# Side chain by side chain: a nanobody against a response regulatory domain

Our target is a response regulatory domain-containing protein from Pseudomonadota.

Target sequence: MPSTTILVEDSSRIREVLVPSMEELGDMRVIAVAESASEAIVTLARHDAVWQVAVVDLFLREGSGLDVLRAVQHRQAWQRVVVLTNYATAEIRQRCLALGADAVFDKSTELDAFFALCQSYGSA

Starting nanobody, numbered sequentially along the chain: EVQLVESGGGLVQPGRSLTLSCAASGFAVENALMGWYRQAPGKQRELVAAIFGSIIRYADSVKGRFTISRDNAKNSIYLQMNSLRPEDTALYYCAAFIFSKWKRYWGQGTQVTVSS

The two are predicted to dock like this:
Amino acid sequence: MPSTTILVEDSSRIREVLVPSMEELGDMRVIAVAESASEAIVTLARHDAVWQVAVVDLFLREGSGLDVLRAVQHRQAWQRVVVLTNYATAEIRQRCLALGADAVFDKSTELDAFFALCQSYGSA
Amino acid sequence: EVQLVESGGGLVQPGRSLTLSCAASGFAVENALMGWYRQAPGKQRELVAAIFGSIIRYADSVKGRFTISRDNAKNSIYLQMNSLRPEDTALYYCAAFIFSKWKRYWGQGTQVTVSS
């Protein structure tokens, strides 16, 4: 079963490629997209009974993906939060994990690991 | 310049096999999400198979019958289509998602027709 997914990503250029890739390779169904931290928090709350994976970029035009992580830090055991972002330094990864992210991936170097993890959620 | 050129389509009887080829230029296929898509008349384009690194995905309708593969030396991908059915009739497209550019590219398509 594809994992029901919310994507937090403000670049339309990235979304136009990333959403189909997530659905086709990551075994995901993207049910909503948010382009800001405030929109993401509202969207995740609205779909709280349904979303299984939240894919979150930290660098948004309005707000920070860290605010999104804080908002969903306490969630259901079946809900996964995966950070997919540029500049995933050791310090940034540590901060995301401390805020309850299940995994952190760099968009430029770790897309293969990102898709592999997402695929594993669907088969579970 | 990115180019994708499909070949290998044709008219075949049900139960037979075909191999589609997609030759890529302007990028290395090992660095892209490569895929086969198909569009039957009056229907939306749908994924058939995708490959990225070691990760492979198939549409449920083709699992066990179709195999995607990649040949980095020839900079090409292939679709081995076995046990073909009339519902596999479609225009088959090669596509590449190049993540360093965040762009998707399409080939021109090759027609596969399965009919008795």
């Amino acid at each position: 079963m594809p994992s029901t997914t919310i994507l937090v990503e403000d670049s339309s250029r990235i979304r136009e490629v990333l959403v189909p890739s997530m659905e086709e390779l990551g075994d995901m169904r993207v049910i909503a997209v948010a382009e800001s931290a405030s929109e993401a928090i509202v969207t995740l709350a609205r779909h709280d009974a349904v979303w299984q994976v939240a894919v979150v970029d930290l660098f948004l035009r309005e707000g920070s993906g860290l605010d999104v992580l804080r908002a969903v830090q306490h969630r259901q055991a079946w809900q996964r939060v995966v950070v997919l972002t540029n500049y995933a330094t050791a310090e940034i990864r540590q901060r995301c994990l401390a805020l309850g992210a299940d995994a952190v991936f760099d968009k430029s170097t770790e897309l293969d690991a990102f898709f592999a993890l997402c695929q594993s959620y669907g088969s579970a | 310049e990115v180019q994708l050129v499909e070949s290998g389509g044709g008219l075949v009887q049900p139960g037979r096999s075909l191999t589609l080829s997609c030759a890529a230029s302007g990028f290395a296929v090992e660095n892209a999400l490569m895929g086969w898509y198909r569009q039957a008349p009056g229907k939306q384009r749908e994924l058939v198979a995708a490959i990225f690194g070691s990760i492979i995905r198939y549409a449920d309708s083709v699992k066990g019958r179709f195999t995607i593969s990649r040949d980095n030396a020839k900079n090409s991908i292939y679709l081995q289509m076995n046990s073909l059915r009339p519902e596999d009739t479609a225009l088959y497209y090669c596509a590449a998602f190049i993540f360093s550019k965040w762009k998707r590219y399409w080939g021109q398509g090759t027609q596969v027709t399965v009919s008795s």

Every structure we discuss, and every effect of a mutation on binding, is inferred from computational prediction rather than measured.

## 1. R104Y

We begin in the binder's CDR3 loop, where Arg104 only grazes the target's Glu16, Val17, Pro20 and Glu24. With R104Y, predicted engagement of the target wanes sharply. The mutant has no reliable pose to inspect, but a positive charge may matter so close to two glutamates. The starting design remains our incumbent, the best so far.

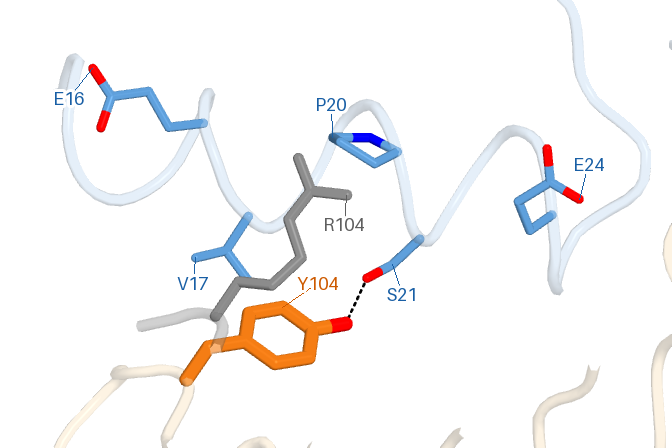
R104Y beside target Glu16, Val17, Pro20, Ser21 and Glu24, with the old side chain gray, the new one orange and target residues blue. Here and below, any dashes link polar atoms that lie close in one sampled model; only those that persist from model to model count as bonds in the text.

## 2. F52N

Now to CDR2, where F52N replaces a phenylalanine resting against the target's Leu25, Leu111, Asp112 and Phe115. This mutant is predicted to be a far weaker binder than the incumbent. It cannot be placed with confidence, plausibly because a short, neutral amide offers little to a largely hydrophobic patch.

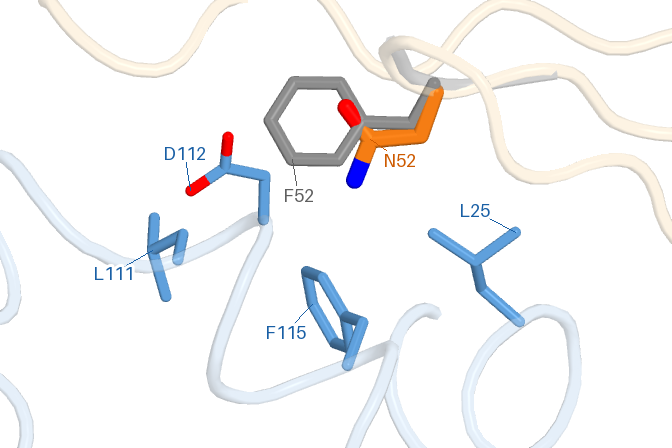
F52N, laid onto the earlier design's pose, with target Leu25, Leu111, Asp112 and Phe115.

## 3. F52W

F52W offers those same target residues a larger ring in place of the binder's Phe52. Should the binder carry it, its affinity is expected to fall steeply. Again, no dependable pose emerges. Being aromatic is apparently not enough, and the indole may be too bulky for the space.

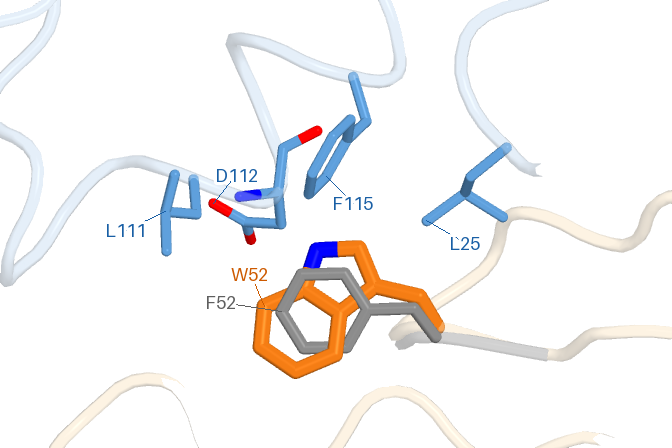
F52W with target Leu25, Leu111, Asp112 and Phe115.

## 4. F52R

What about a charge? F52R puts arginine where the phenyl ring meets that same patch. Relative to the incumbent, it leaves the modelled association about the same. The binder's Arg52 keeps the contact with target Leu25 and forms a salt bridge to target Asp112, which may repay the packing it gives up. We keep phenylalanine.

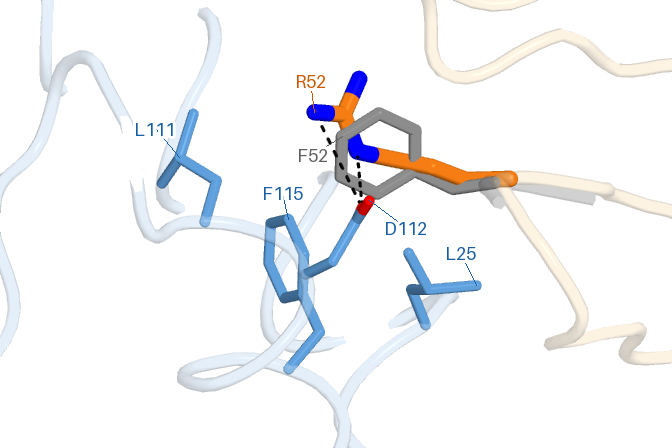
F52R with target Leu25, Leu111, Asp112 and Phe115.

## 5. I55V

Further along CDR2, Ile55 lies against the target's Leu25, Asp112, Phe115 and Ala116, and I55V shortens it by one carbon. Predicted engagement intensifies greatly, giving us a new incumbent.

Valine still packs against target Leu25 and Ala116, while the binder's neighboring Ile56 gains a backbone hydrogen bond to target Gln119. The smaller side chain may let this stretch settle closer to the helix.

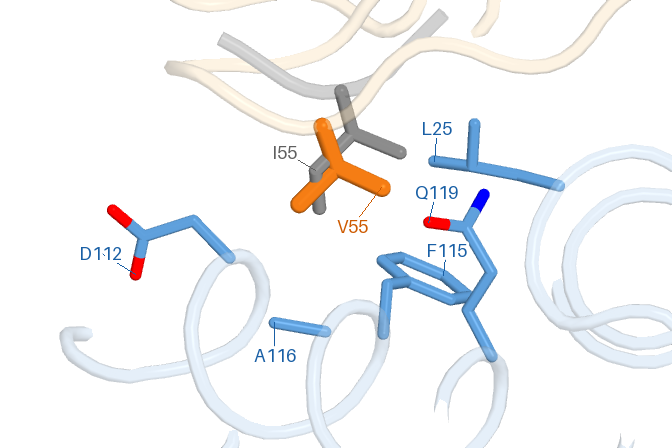
I55V with target Leu25, Asp112, Phe115, Ala116 and Gln119.

## 6. A50S

A50S adds a hydroxyl to Ala50, a CDR2 residue that just brushes the target's Leu25. The mutant is computed to be a much weaker binder than the incumbent. Its pose is uncertain, and so faint a contact hardly explains the loss, though burying an unpaired hydroxyl could be costly.

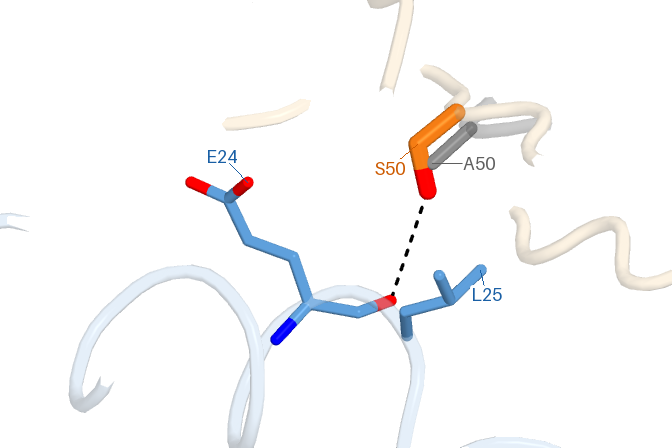
A50S near target Glu24 and Leu25.

## 7. F52N

We meet F52N again, now in the binder carrying Val55, where Phe52 contacts the target's Leu111, Asp112 and Phe115. Should this binder take asparagine, its predicted affinity drops sharply. As before, there is no trustworthy pose. Asparagine presumably supplies neither phenylalanine's packing nor arginine's salt bridge.

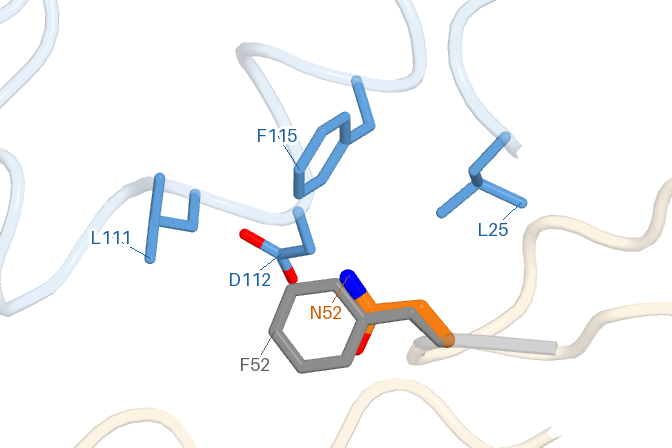
F52N, overlaid on the earlier design's pose, with target Leu25, Leu111, Asp112 and Phe115.

## 8. I56M

I56M swaps a branched side chain for a flexible one at the CDR2 residue whose backbone bonds to target Gln119. Relative to the incumbent, the computed association is essentially unaltered. Methionine keeps that hydrogen bond, as we might expect of a main-chain contact. Isoleucine stays.

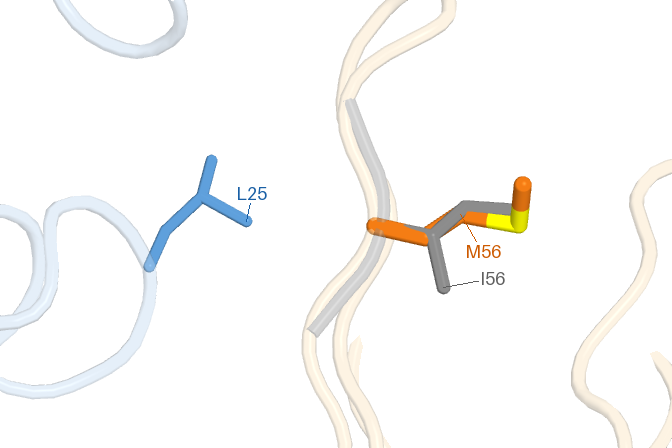
I56M with target Leu25.

## 9. G53R

Gly53, also in CDR2, has no steady contact with the target, and G53R gives it a long, positive side chain. Modelled engagement intensifies markedly, and this mutant becomes the incumbent.

The binder's Arg53 now packs against target Asp112, as does its Val55, although its Arg57 loses a hydrogen bond to the backbone of target Glu23. Added packing and attraction to the aspartate are likely contributors, even though no salt bridge appears there.

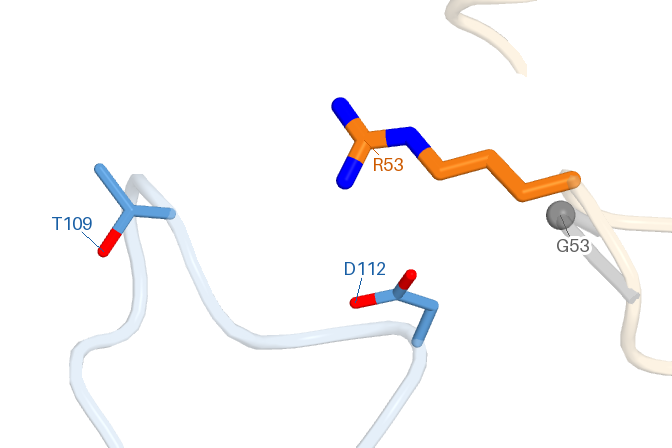
G53R with target Thr109 and Asp112.

## 10. V55A

In this incumbent, Val55 touches the target's Leu25, Asp112, Phe115 and Ala116. V55A trims it to a methyl group. Relative to the incumbent, the mutation greatly weakens the predicted association. Alanine only skims target Leu25 and Gln119, and the binder's Ile56 loses its backbone bond to the latter. The side chain seems too small to seat the loop.

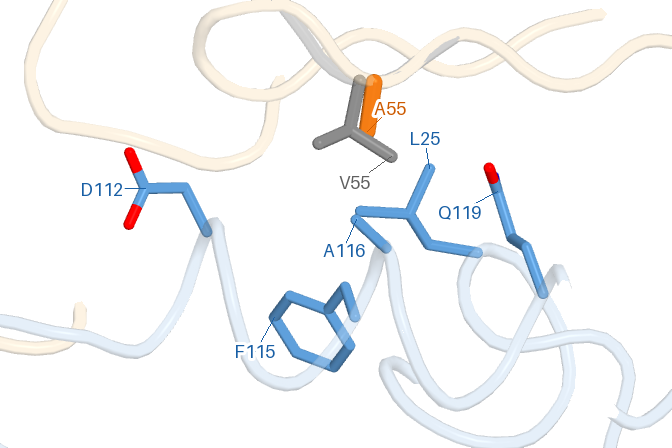
V55A with target Leu25, Asp112, Phe115, Ala116 and Gln119.

## 11. R53L

R53L replaces the binder arginine that leans on target Asp112 with a hydrophobic residue. Should the binder carry it, its affinity is predicted to fall a long way. Leucine still packs against that aspartate, which suggests that contact alone is insufficient and that arginine's charge or reach matters.

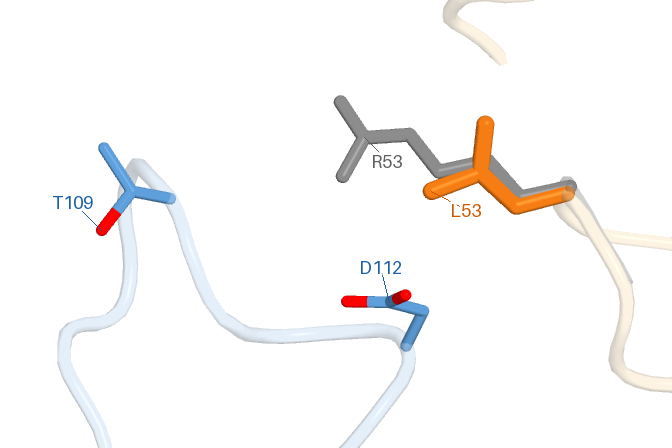
R53L with target Thr109 and Asp112.

## 12. V55I

With Arg53 in the binder, V55I restores isoleucine where valine meets target Leu25, Asp112, Phe115 and Ala116. Relative to the incumbent, this weakens the modelled association.

Isoleucine touches the same residues, and the binder's Arg57 even regains its bond to the backbone of target Glu23. The contacts do not explain the loss, but our comparisons at this position suggest that valine is the best fit for size.

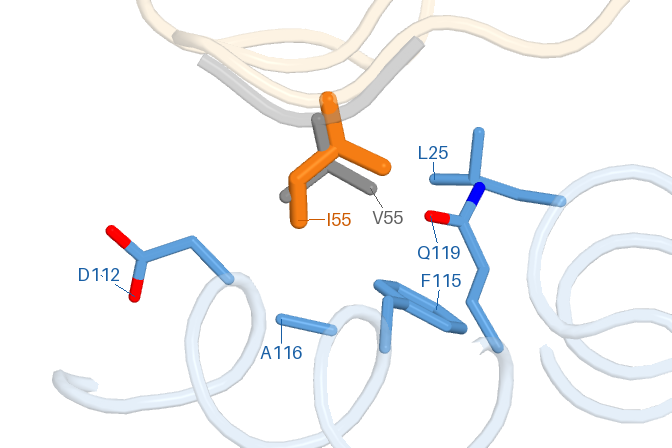
V55I with target Leu25, Asp112, Phe115, Ala116 and Gln119.

## 13. W102Y

Back in CDR3, Trp102 spreads across the target's Arg13, Ile14, Val17 and Leu18. With W102Y, predicted engagement wanes. Tyrosine keeps the other contacts but no longer reaches target Leu18, and a new salt bridge from binder Arg104 to target Glu24 does not make up the difference. The broader indole probably covers this helix face better.

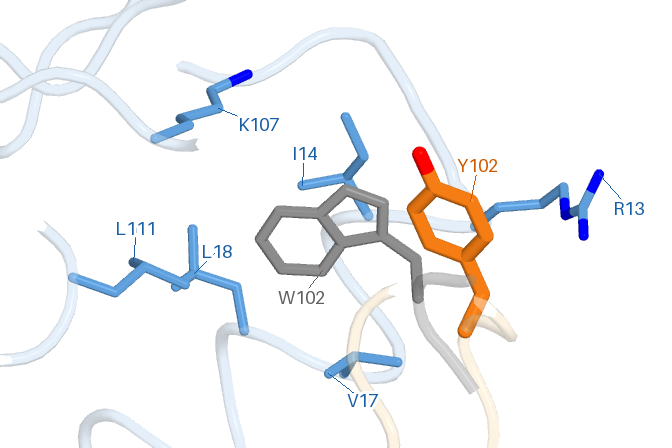
W102Y with target Arg13, Ile14, Val17, Leu18, Lys107 and Leu111.

## 14. R57Y

R57Y changes a CDR2 arginine that hydrogen-bonds to the backbone of target Glu24, packs against target Leu25 and Asp27, and forms a salt bridge with that aspartate. The mutant is predicted to be a far weaker binder than the incumbent. We get no convincing pose, perhaps because a neutral ring cannot reproduce that combination of charge pairing and hydrogen bonding.

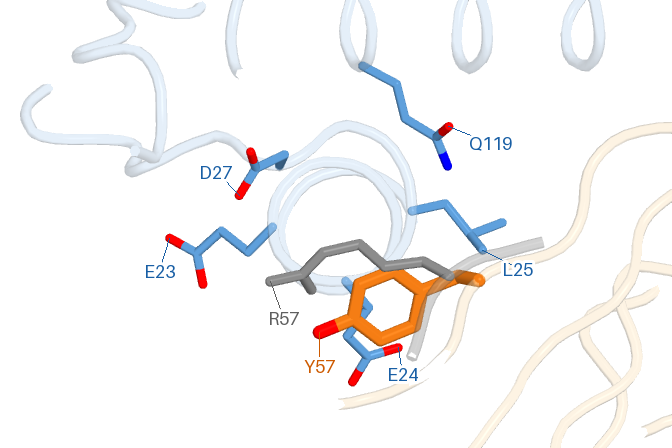
R57Y with target Glu23, Glu24, Leu25, Asp27 and Gln119.

## 15. K101R

Lys101 in CDR3 makes a backbone hydrogen bond to the target's Arg13, and K101R exchanges one positive side chain for another. Should the binder carry it, its affinity is expected to hold steady. The bond survives, and binder Trp102 picks up a contact with target Lys107 without evident benefit. We keep lysine.

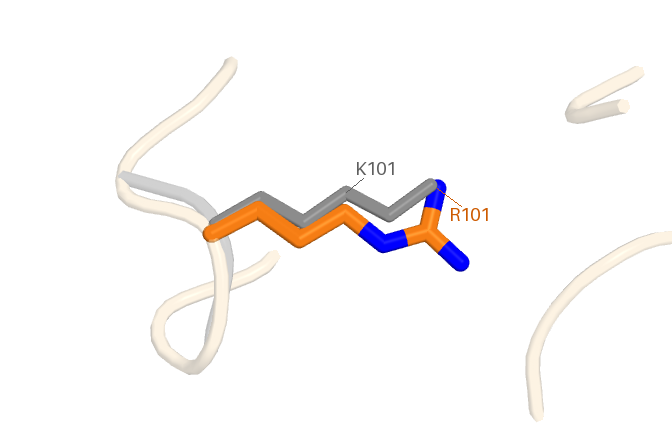
K101R, with no target residue near enough to be drawn.

## 16. K101Q

K101Q removes the charge from that same binder lysine, whose backbone bonds to target Arg13. Relative to the incumbent, the predicted association hardly changes. Glutamine preserves the bond too, so the main chain appears to do the work here. The incumbent stands.

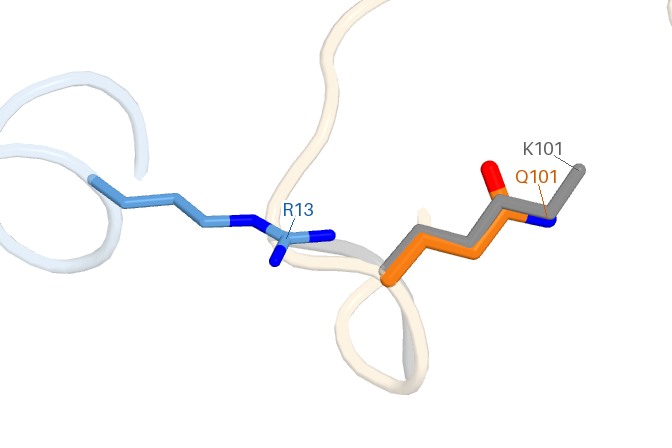
K101Q with target Arg13.

## 17. F97T

Phe97 in CDR3 sits against the target's Val17, Pro20 and Ser21, and F97T substitutes a small, polar residue. Computed engagement intensifies, and we carry this mutant forward as the incumbent.

Threonine itself makes only glancing contact with target Val17 and Ser21. The gains lie elsewhere: binder Arg104 forms a salt bridge with target Glu24, binder Trp102 reaches target Lys107, and binder Arg57 bonds to the backbone of target Glu23. Removing the ring may give the surrounding interface room to settle.

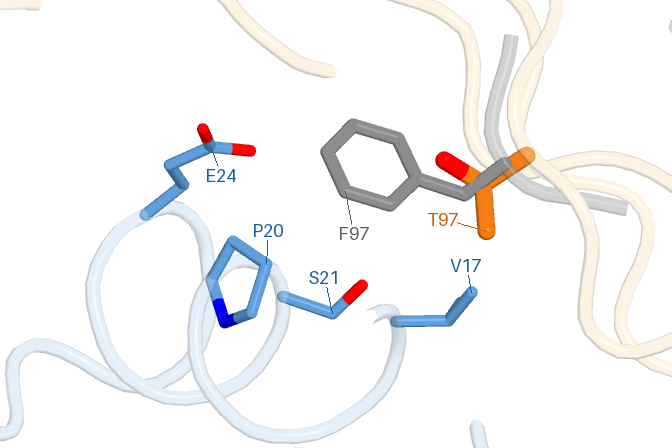
F97T with target Val17, Pro20, Ser21 and Glu24.

## 18. R104Y

We return to R104Y, now that the binder's arginine is paired with target Glu24. This mutant is modelled as a weaker binder than the incumbent. Tyrosine packs against target Val17, but the salt bridge is gone, as is the bond from binder Arg57 to the backbone of target Glu23. Both tests of this mutation point to the value of a positive charge here.

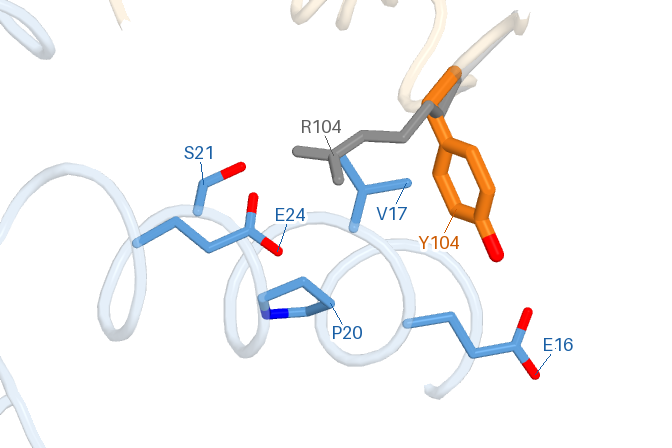
R104Y with target Glu16, Val17, Pro20, Ser21 and Glu24.

## 19. T97V

The binder's Thr97 lightly touches target Val17 and Ser21, and T97V trades its hydroxyl for a methyl group. Should the binder carry valine, its predicted affinity stays about level, so we retain threonine.

Valine packs against target Val17 and binder Arg57 against target Glu24, while binder Phe99 loses its packing with target Val17 and Ser21. These changes may cancel, and small size seems to matter more than the hydroxyl.

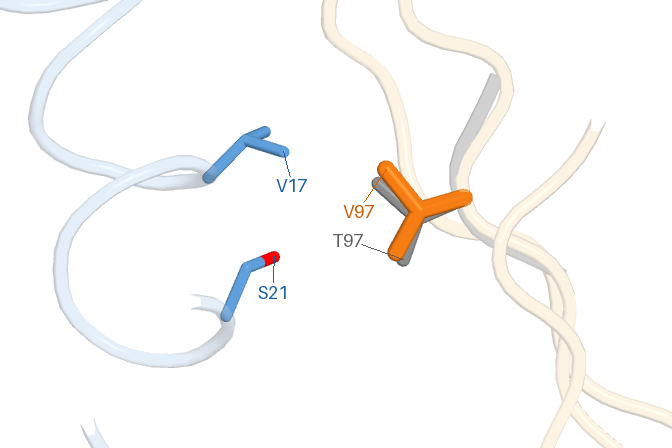
T97V with target Val17 and Ser21.

## What this target wants from a binder

The best design overall carries G53R, I55V and F97T. It is predicted to bind far better than the start, and its interface is modelled with confidence.

Final sequence: EVQLVESGGGLVQPGRSLTLSCAASGFAVENALMGWYRQAPGKQRELVAAIFRSVIRYADSVKGRFTISRDNAKNSIYLQMNSLRPEDTALYYCAATIFSKWKRYWGQGTQVTVSS

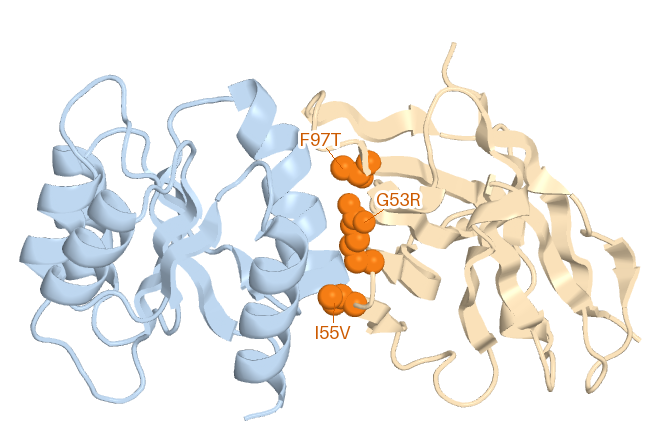
The whole final complex, with the target pale blue, the binder pale orange and the side chains that differ from the start as orange spheres.

First, the predictions favor hydrophobic cover for the target's helices. Binder Phe52 meets target Leu25, Leu111 and Phe115, while binder Trp102 covers target Ile14, Val17 and Leu18. Binder Phe99 spans target Val17, Ser21, Leu111 and Phe115, CDR1's Leu33 touches target Ser21 and Leu25, and the framework's Tyr37 and Leu47 meet target Glu24, though these four binder positions go untested.

Second, they favor arginines facing the target's acidic residues: binder Arg53 at target Asp112, binder Arg57 at target Asp27, and binder Arg104 at target Glu24.

Third, they favor compact side chains where bulk seems to hinder neighboring contacts, with valine at binder position 55 and threonine or valine at 97. Binder positions 56 and 101 bond through their backbones and tolerate the substitutions we have seen.

On the binder, the predictions advise against asparagine or tryptophan at 52, where arginine is tolerated, and against serine at 50, alanine or isoleucine at 55, and the smaller tyrosine ring at 102. They also disfavor every uncharged replacement tried for the arginines at 53, 57 and 104.